Engineer: The target is a CdiI immunity protein domain-containing protein from Pseudomonadota, possibly just one domain of it. The site spans helices and loops, mixing acidic side chains with leucines and aromatic rings. The binder is a nanobody.

Target sequence: MTSIERICRDLGLPCGDEFTQDWTYELPEEFRTEEYLNKYILTYSNDNYSESERDLLMQLILDVTNDCLSMGMDTNNEVIVKALDLLSNNHQKHFQLIEYWALDGEPLEDCFALTYKAREIKNKY

Starting nanobody: EVQLVESGGGLVQPGGSLRLSCAASGRTSYAYDMAWYRQAPGKGRELVAGIRLLDLTRYADSVKGRFTISRDNAKNTLYLQMNSLRPEDTAVYYCVAAHDYRGIRGGPDGSDGAYWGQGTLVTVSS

Predicted starting complex, target first:
């Protein structure tokens, strides 16, 4: 069982296959809500996950955080703040994800909704 | 700024294979989503395969099991290995680098900040 399959089983999410490994891209709208984001944040702290599985969970968290922001959710929303704090507290483990979302050198208007906050986290450390 | 140059297109018989390459210059390819799109005559552009951070891949249903996307970050090069080619694979194939090759919810049209190559023609014909 792959790391993605384990995470999907544990969270009750539809899972990709060997040809659909970008599973967060395929995740339906009903799993991209504030309620589910909170669930993903709580699951991240589970001691049963490996470092690579925590990377996948953080990718899920950031993908959904970005969706919520793109749809107009306030950056001061409690769940958004929790997601960003989780990333910030684990910044060394997820530096590659932070670089991906920060898109240094691109104008913010051409970037993700999350980019501004990703840049703040990157520049702090 | 990213500049993308495709190569490897050509004429091939059904059942044949081709390997497309896309040389990227400028920022490193791992900082963007990378993808192959194609456009058949009279059709819109469609996503063929994409690759994201953590080398997570995605394929159009029509190419699953036949095509393999990969990249070599040291060479800043994206690849598409195309096997078991069919006449319906005939198209101009484009290399794309974007911060979101799927849009907010995965449209194939590229987003703001997308960089496109000039394309390479693949013709699958007897």
């Amino acid at each position: 069982m792959t790391s993605i399959e384990r995470i999907c089983r544990d969270l009750g999410l539809p899972c990709g296959d060997e040809f659909t490994q970008d599973w967060t891209y395929e995740l339906p709208e009903e799993f991209r809500t504030e309620e589910y984001l909170n669930k993903y944040i709580l699951t991240y702290s589970n001691d049963n996950y490996s470092e690579s599985e925590r990377d996948l969970l953080m990718q899920l968290i950031l993908d959904v955080t970005n969706d919520c922001l793109s749809m107009g959710m306030d950056t001061n929303n409690e769940v958004i703040v929790k997601a960003l704090d989780l990333l910030s507290n684990n910044h060394q483990k997820h530096f590659q994800l932070i670089e991906y979302w920060a898109l240094d050198g691109e104008p913010l208007e051409d970037c993700f909704a999350l980019t501004y906050k990703a840049r703040e986290i990157k520049n702090k450390y | 700024e990213v500049q993308l140059v495709e190569s490897g297109g050509g004429l091939v018989q059904p059942g044949g294979s081709l390997r497309l390459s896309c040389a990227a210059s400028g920022r490193t390819s791992y900082a963007y989503d990378m993808a192959w799109y194609r456009q058949a005559p009279g059709k819109g552009r469609e996503l063929v395969a994409g690759i994201r951070l953590l080398d997570l891949t995605r394929y159009a249903d029509s190419v699953k099991g036949r095509f393999t996307i990969s990249r070599d970050n040291a060479k800043n090069t994206l690849y598409l290995q195309m096997n078991s080619l069919r006449p319906e694979d005939t198209a101009v194939y484009y290399c794309v680098a974007a911060h979101d090759y799927r849009g907010i919810r995965g449209g194939p049209d590229g987003s703001d900040g997308a960089y496109w190559g000039q394309g390479t023609l693949v013709t699958v014909s007897s």

Analyst: Every structure and effect here is computed rather than measured, with outcomes resting on how a structure prediction model rates the interface. Numbering is sequential along each chain, without an antibody scheme. Each step mutates the reference, the best nanobody so far, and is compared with it.

Engineer: What do Leu56Phe in CDR2 and Asp100Glu in CDR3 do?

Analyst: Predicted binding is about the same, so the reference stays. Phe56 keeps leucine's contacts with target Gln21, Asp22 and Leu56 and adds Gln59, while Glu100 sits near the like-charged target Asp110. A gain and a cost may cancel.

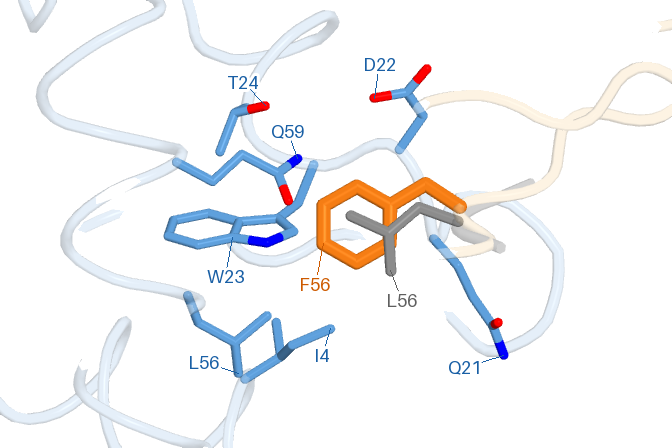
Leu56Phe near target Gln21, Asp22, Leu56 and Gln59, with the old side chain gray, the new orange and target residues blue. Dashes in these pictures mark polar contacts in a single prediction; only those that persist from model to model count as bonds in the text.

Engineer: And Arg52Tyr in CDR2?

Analyst: The modelled interface improves greatly, making this the reference. Arginine forms salt bridges with target Asp22 and Asp63 and a hydrogen bond to Thr24; tyrosine simply rests against Asp22. The pose shifts, however: binder Leu54 reaches target Leu97, and binder Thr57 gains hydrogen bonds to target Gln21. Better seating of the loop may outweigh the lost charge pairs.

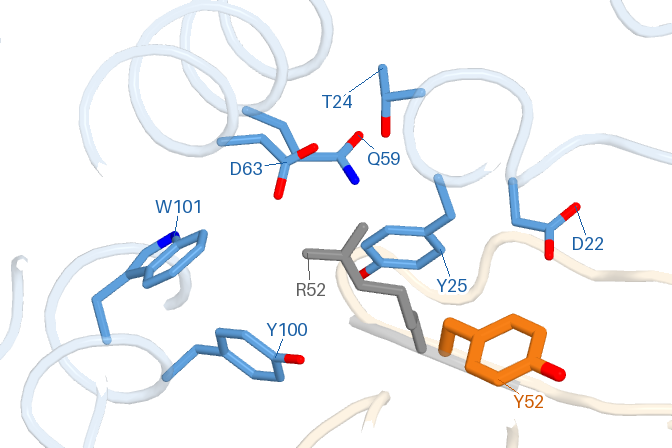
Arg52Tyr near target Asp22, Thr24 and Asp63.

Engineer: What about Asp33Tyr in CDR1 with Leu56Val?

Analyst: The pair scores far below the reference. Tyr33 retains a hydrogen bond to target Tyr100 and adds contact with Tyr25, but the shorter Val56 trades target Leu56 for Ile4. Binder Thr57 also loses hydrogen bonds to target Gln21. Either mutation could be responsible.

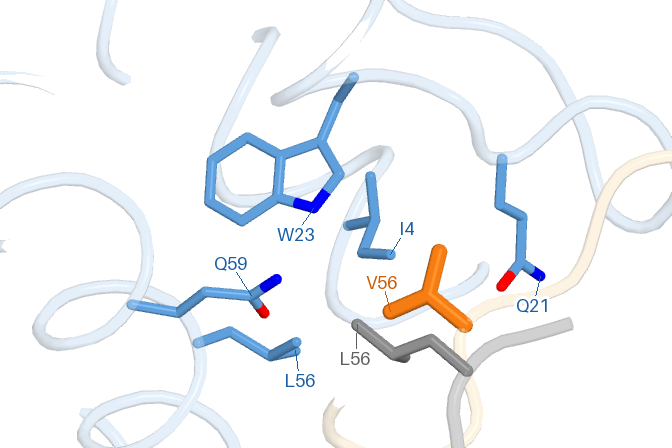
Leu56Val near target Ile4, Gln21 and Leu56.

Engineer: And Leu56Ile alone?

Analyst: Predicted affinity is lower. Isoleucine still meets target Gln21 and Leu56 and adds Asp22, while binder Arg105 loses its salt bridge to that aspartate. Branching next to the backbone may fit less well here.

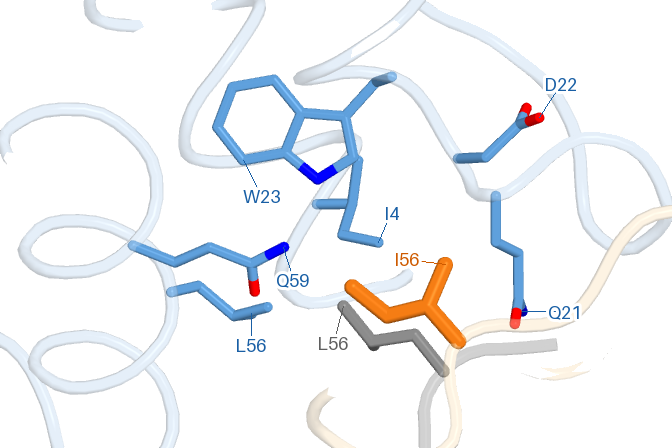
Leu56Ile beside target Gln21, Asp22 and Leu56.

Engineer: How do Arg58Tyr in CDR2 and Arg102Lys in CDR3 fare?

Analyst: They score level with the reference and are not kept. Tyr58 still touches target Thr20 and Asp22 but gives up salt bridges to Asp22 and Glu26. Lys102 leaves target Asp110 and Phe112 to pair with Asp67, which may compensate.

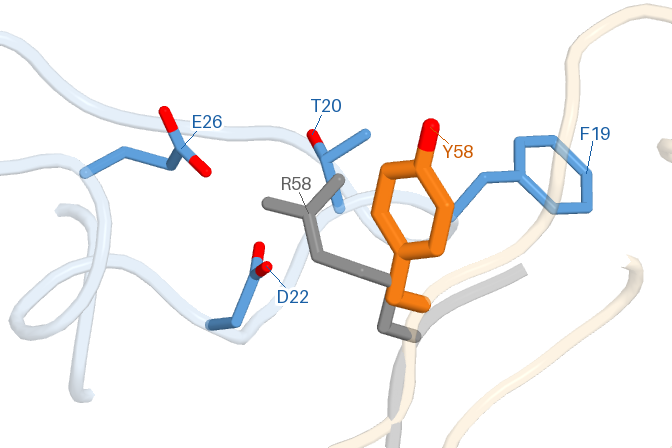
Arg58Tyr near target Thr20, Asp22 and Glu26.

Engineer: What if Arg102Lys comes with Leu53Tyr in CDR2?

Analyst: The modelled interface deteriorates. Lys102 again pairs with target Asp67. Tyr53 keeps target Leu97 and gains Gln96 but loses Gln59 and Tyr100. Losing nonpolar contact with that ring is a plausible cost, though this step does not isolate it.

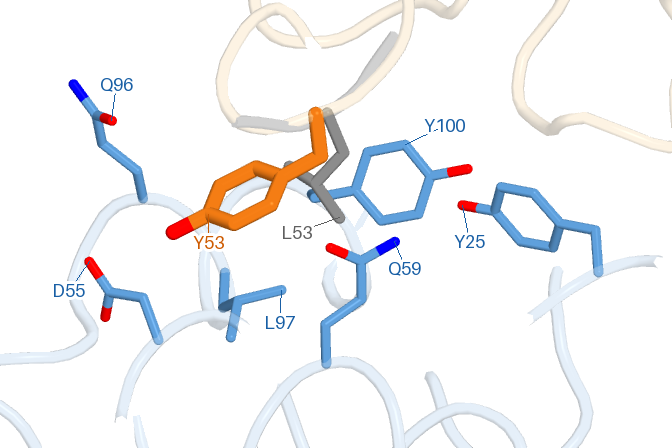
Leu53Tyr among target Gln59, Gln96, Leu97 and Tyr100.

Engineer: And Leu56Asp with Arg105Val in CDR3?

Analyst: Predicted binding is much weaker, and the nanobody cannot be placed reliably, so its new contacts are unknown. In the reference, binder Leu56 lies against target Gln21 and Leu56, and binder Arg105 pairs with target Asp22. Adding negative charge and removing positive charge probably suits this acidic surface poorly.

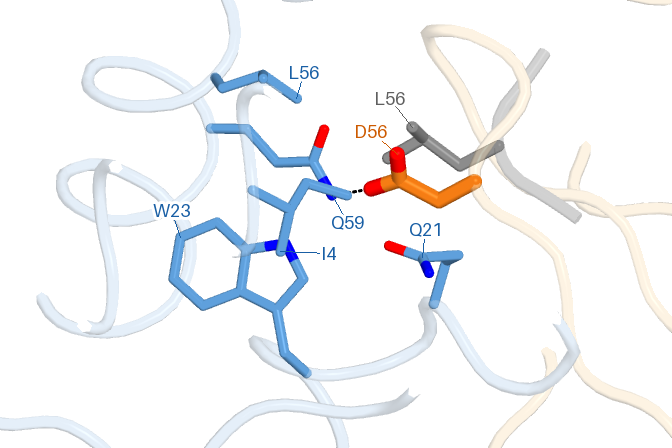
Leu56Asp with target Gln21 and Leu56.

Engineer: What follows from Asp33Pro and Leu53Val?

Analyst: They are expected to reduce affinity sharply, and no trustworthy pose emerges. Proline cannot reproduce aspartate's hydrogen bond to target Tyr100 and may distort CDR1. Valine may be too short to span target Gln59, Leu97 and Tyr100 as leucine does.

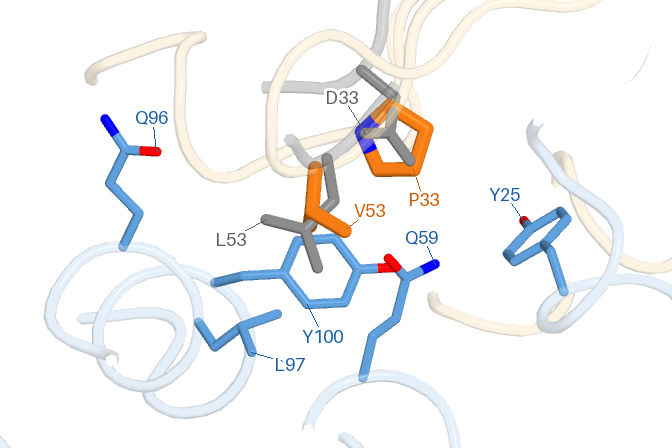
Leu53Val and Asp33Pro with target Gln59, Leu97 and Tyr100.

Engineer: How about Ala31Asn in CDR1 with Leu53Ile?

Analyst: Predicted binding is stronger, and both mutations join Tyr52 in the reference. Ile53 keeps target Tyr100 and exchanges Gln59 and Leu97 for Gln96. Ala31 only grazes target Tyr100, and Asn31 has no stable partner. That suggests isoleucine's fit matters, but neither mutation is tested alone.

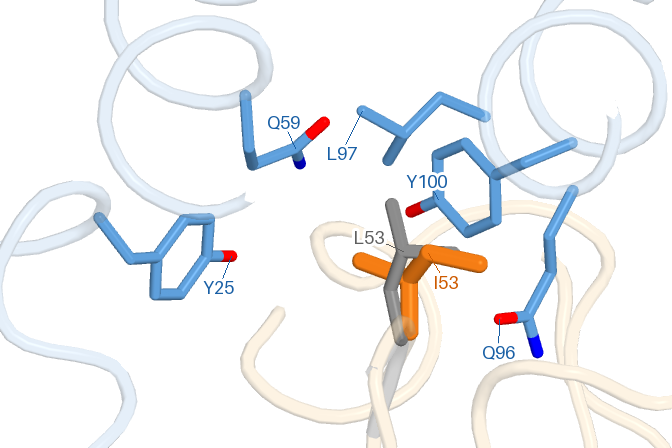
Leu53Ile among target Gln59, Gln96, Leu97 and Tyr100.

Engineer: What does Tyr52Arg do alongside Arg102Lys?

Analyst: It scores below the reference. Arg52 recovers its salt bridges to target Asp22 and Asp63, but binder Thr57 loses a backbone hydrogen bond to target Gln21. Position 102 makes only glancing contact either way, so Arg52 seems the likelier cause.

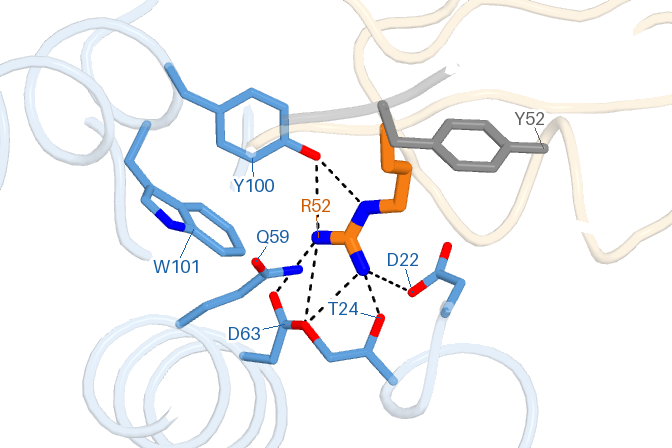
Tyr52Arg near target Asp22, Thr24, Asp63 and Tyr100.

Engineer: And Tyr52Arg with Ile104Val in CDR3?

Analyst: Predicted affinity is again lower. Neither residue at 104 holds a target contact. Arg52 restores the same salt bridges, the pose shifts, and binder Thr57 loses hydrogen bonds to target Gln21, consistent with arginine seating CDR2 less favorably.

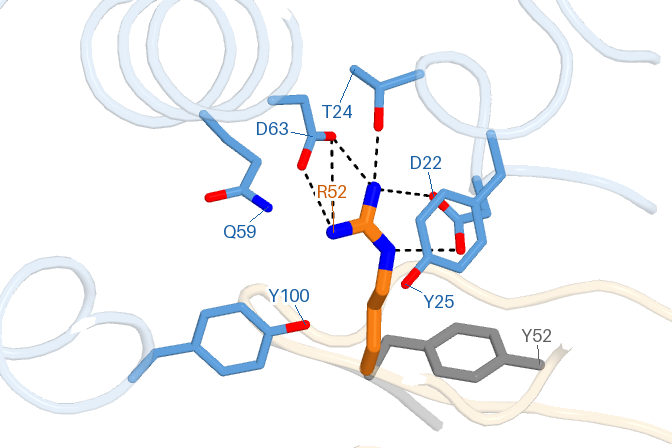
Tyr52Arg beside target Asp22, Tyr25 and Asp63.

Engineer: What about Ile53Tyr by itself?

Analyst: Predicted binding is weaker. Tyrosine keeps target Gln96 and adds Gln59 and Leu97 but loses Tyr100, while binder Leu54 loses target Leu97. The larger ring may crowd its neighbor.

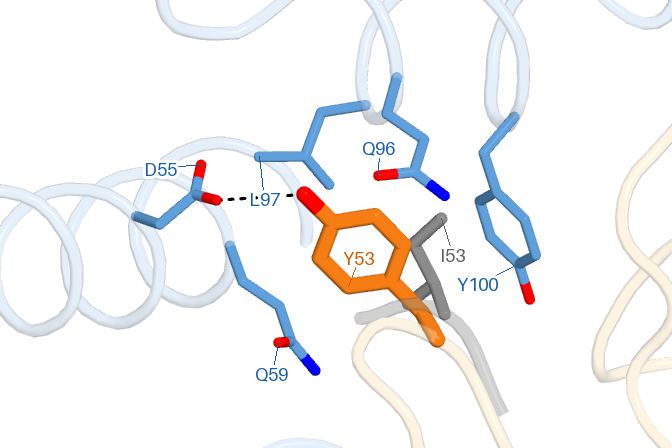
Ile53Tyr among target Gln59, Gln96, Leu97 and Tyr100.

Engineer: And Leu54His, next door in CDR2?

Analyst: The modelled interface deteriorates. Leucine nestles against target Asp55, Leu56 and Leu97; histidine instead hydrogen-bonds to Asp55 and Gln96. Those bonds apparently do not repay the lost burial of nonpolar surface.

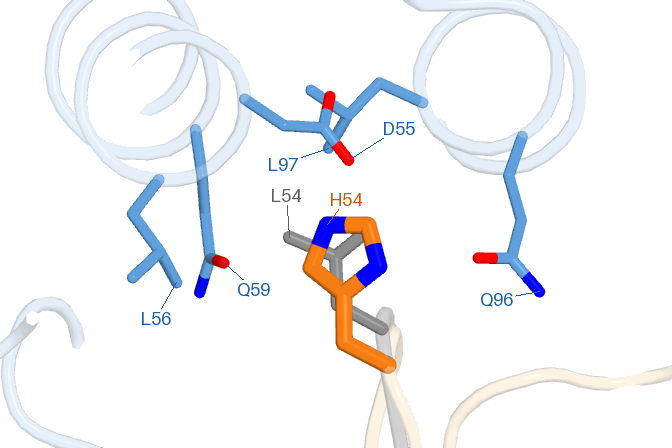
Leu54His near target Asp55, Leu56, Gln96 and Leu97.

Engineer: What happens with Ile53Glu and Leu54Asp together?

Analyst: Predicted affinity is far lower. The nanobody adopts a different pose, where neither residue keeps a stable target contact. Two carboxylates are probably costly to bury against the target's leucines and close to its Asp55.

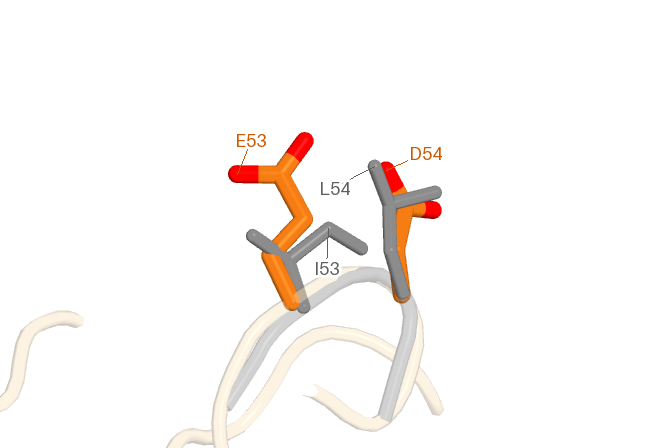
Ile53Glu and Leu54Asp, with the old binder laid onto the new pose and no target residue near enough to draw.

Engineer: And Tyr52Arg with Tyr101Phe in CDR3?

Analyst: This pair is expected to reduce affinity. Arg52's salt bridges again return as binder Thr57 loses hydrogen bonds to target Gln21. Lacking a hydroxyl, Phe101 loses the hydrogen bond to target Asp63, and it only brushes Tyr25. Both mutations may contribute.

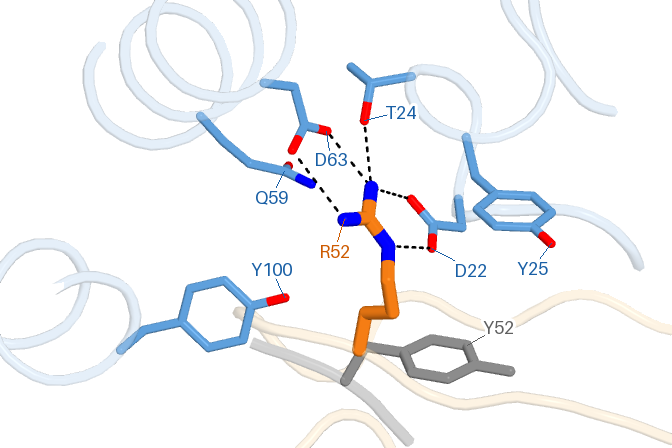
Tyr52Arg with target Asp22, Thr24, Tyr25 and Asp63.

Engineer: How does Leu54Thr fare?

Analyst: It scores far below the reference. Threonine hydrogen-bonds to target Gln59 but gives up Asp55, Leu56 and Leu97, and binder Arg105 loses salt bridges to target Asp22 and Glu26. A small polar side chain seems unable to fill leucine's place.

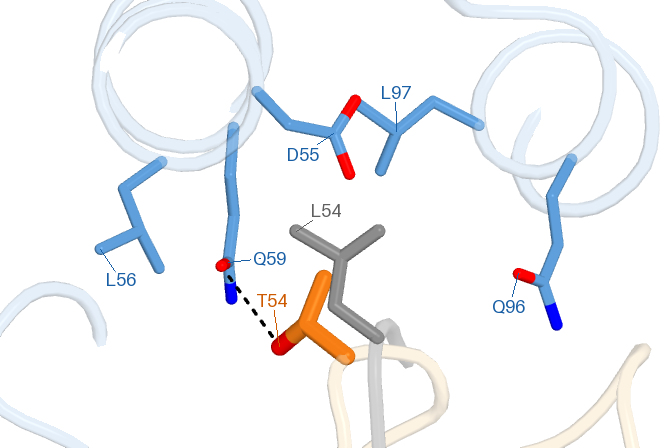
Leu54Thr near target Asp55, Leu56, Gln59 and Leu97.

Engineer: And Tyr30Asn in CDR1?

Analyst: Predicted binding is essentially unchanged, and the reference stays. Tyrosine leans on target Glu99 while asparagine scarcely reaches it, suggesting that this contact contributes little.

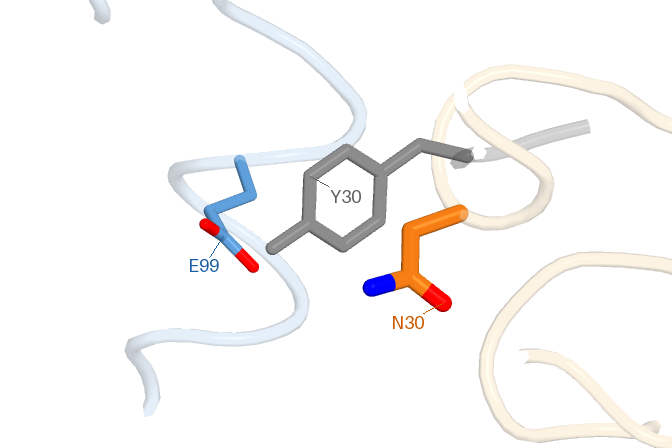
Tyr30Asn beside target Glu99.

Engineer: Which design is best overall?

Analyst: The one carrying Ala31Asn, Arg52Tyr and Leu53Ile. It scores far above the start, with moderate confidence in its modelled interface.

Its sequence is: EVQLVESGGGLVQPGGSLRLSCAASGRTSYNYDMAWYRQAPGKGRELVAGIYILDLTRYADSVKGRFTISRDNAKNTLYLQMNSLRPEDTAVYYCVAAHDYRGIRGGPDGSDGAYWGQGTLVTVSS

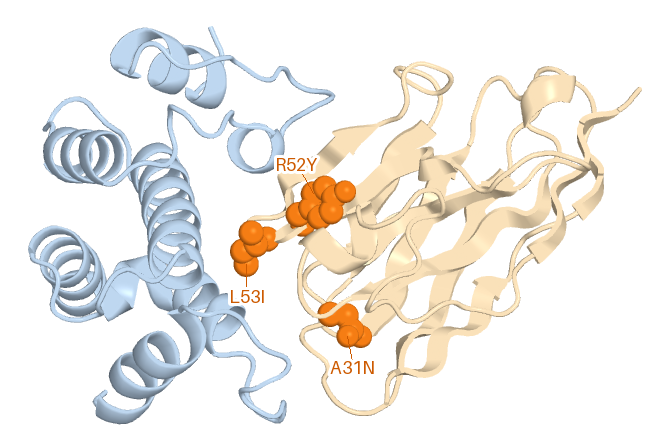
The final complex, with the target pale blue, the binder pale orange and the side chains changed by Ala31Asn, Arg52Tyr and Leu53Ile as orange spheres.

Engineer: What does this target want from a binder?

Analyst: The predictions favor a largely nonpolar CDR2 core: tyrosine at 52 against target Asp22, isoleucine at 53 against target Gln96 and Tyr100, leucine at 54 against target Leu56 and Leu97, and leucine at 56 against target Gln21 and Leu56.

Polar contacts surround it, though none is tested in isolation. Binder Asp33, Thr57 and Tyr101 hydrogen-bond to target Tyr100, Gln21 and Asp63 respectively, and binder Arg58 and Arg105 pair with target Asp22 and Glu26. Binder position 30 appears tolerant.

The predictions disfavor arginine at 52 despite its salt bridges, tyrosine at 53, polar residues at 54 and beta-branched residues at 56. Combinations placing acids in the core, or proline at 33 with valine at 53, are also ones to avoid. Even on this acidic site, nonpolar fit in CDR2 appears to matter more than extra charge pairs.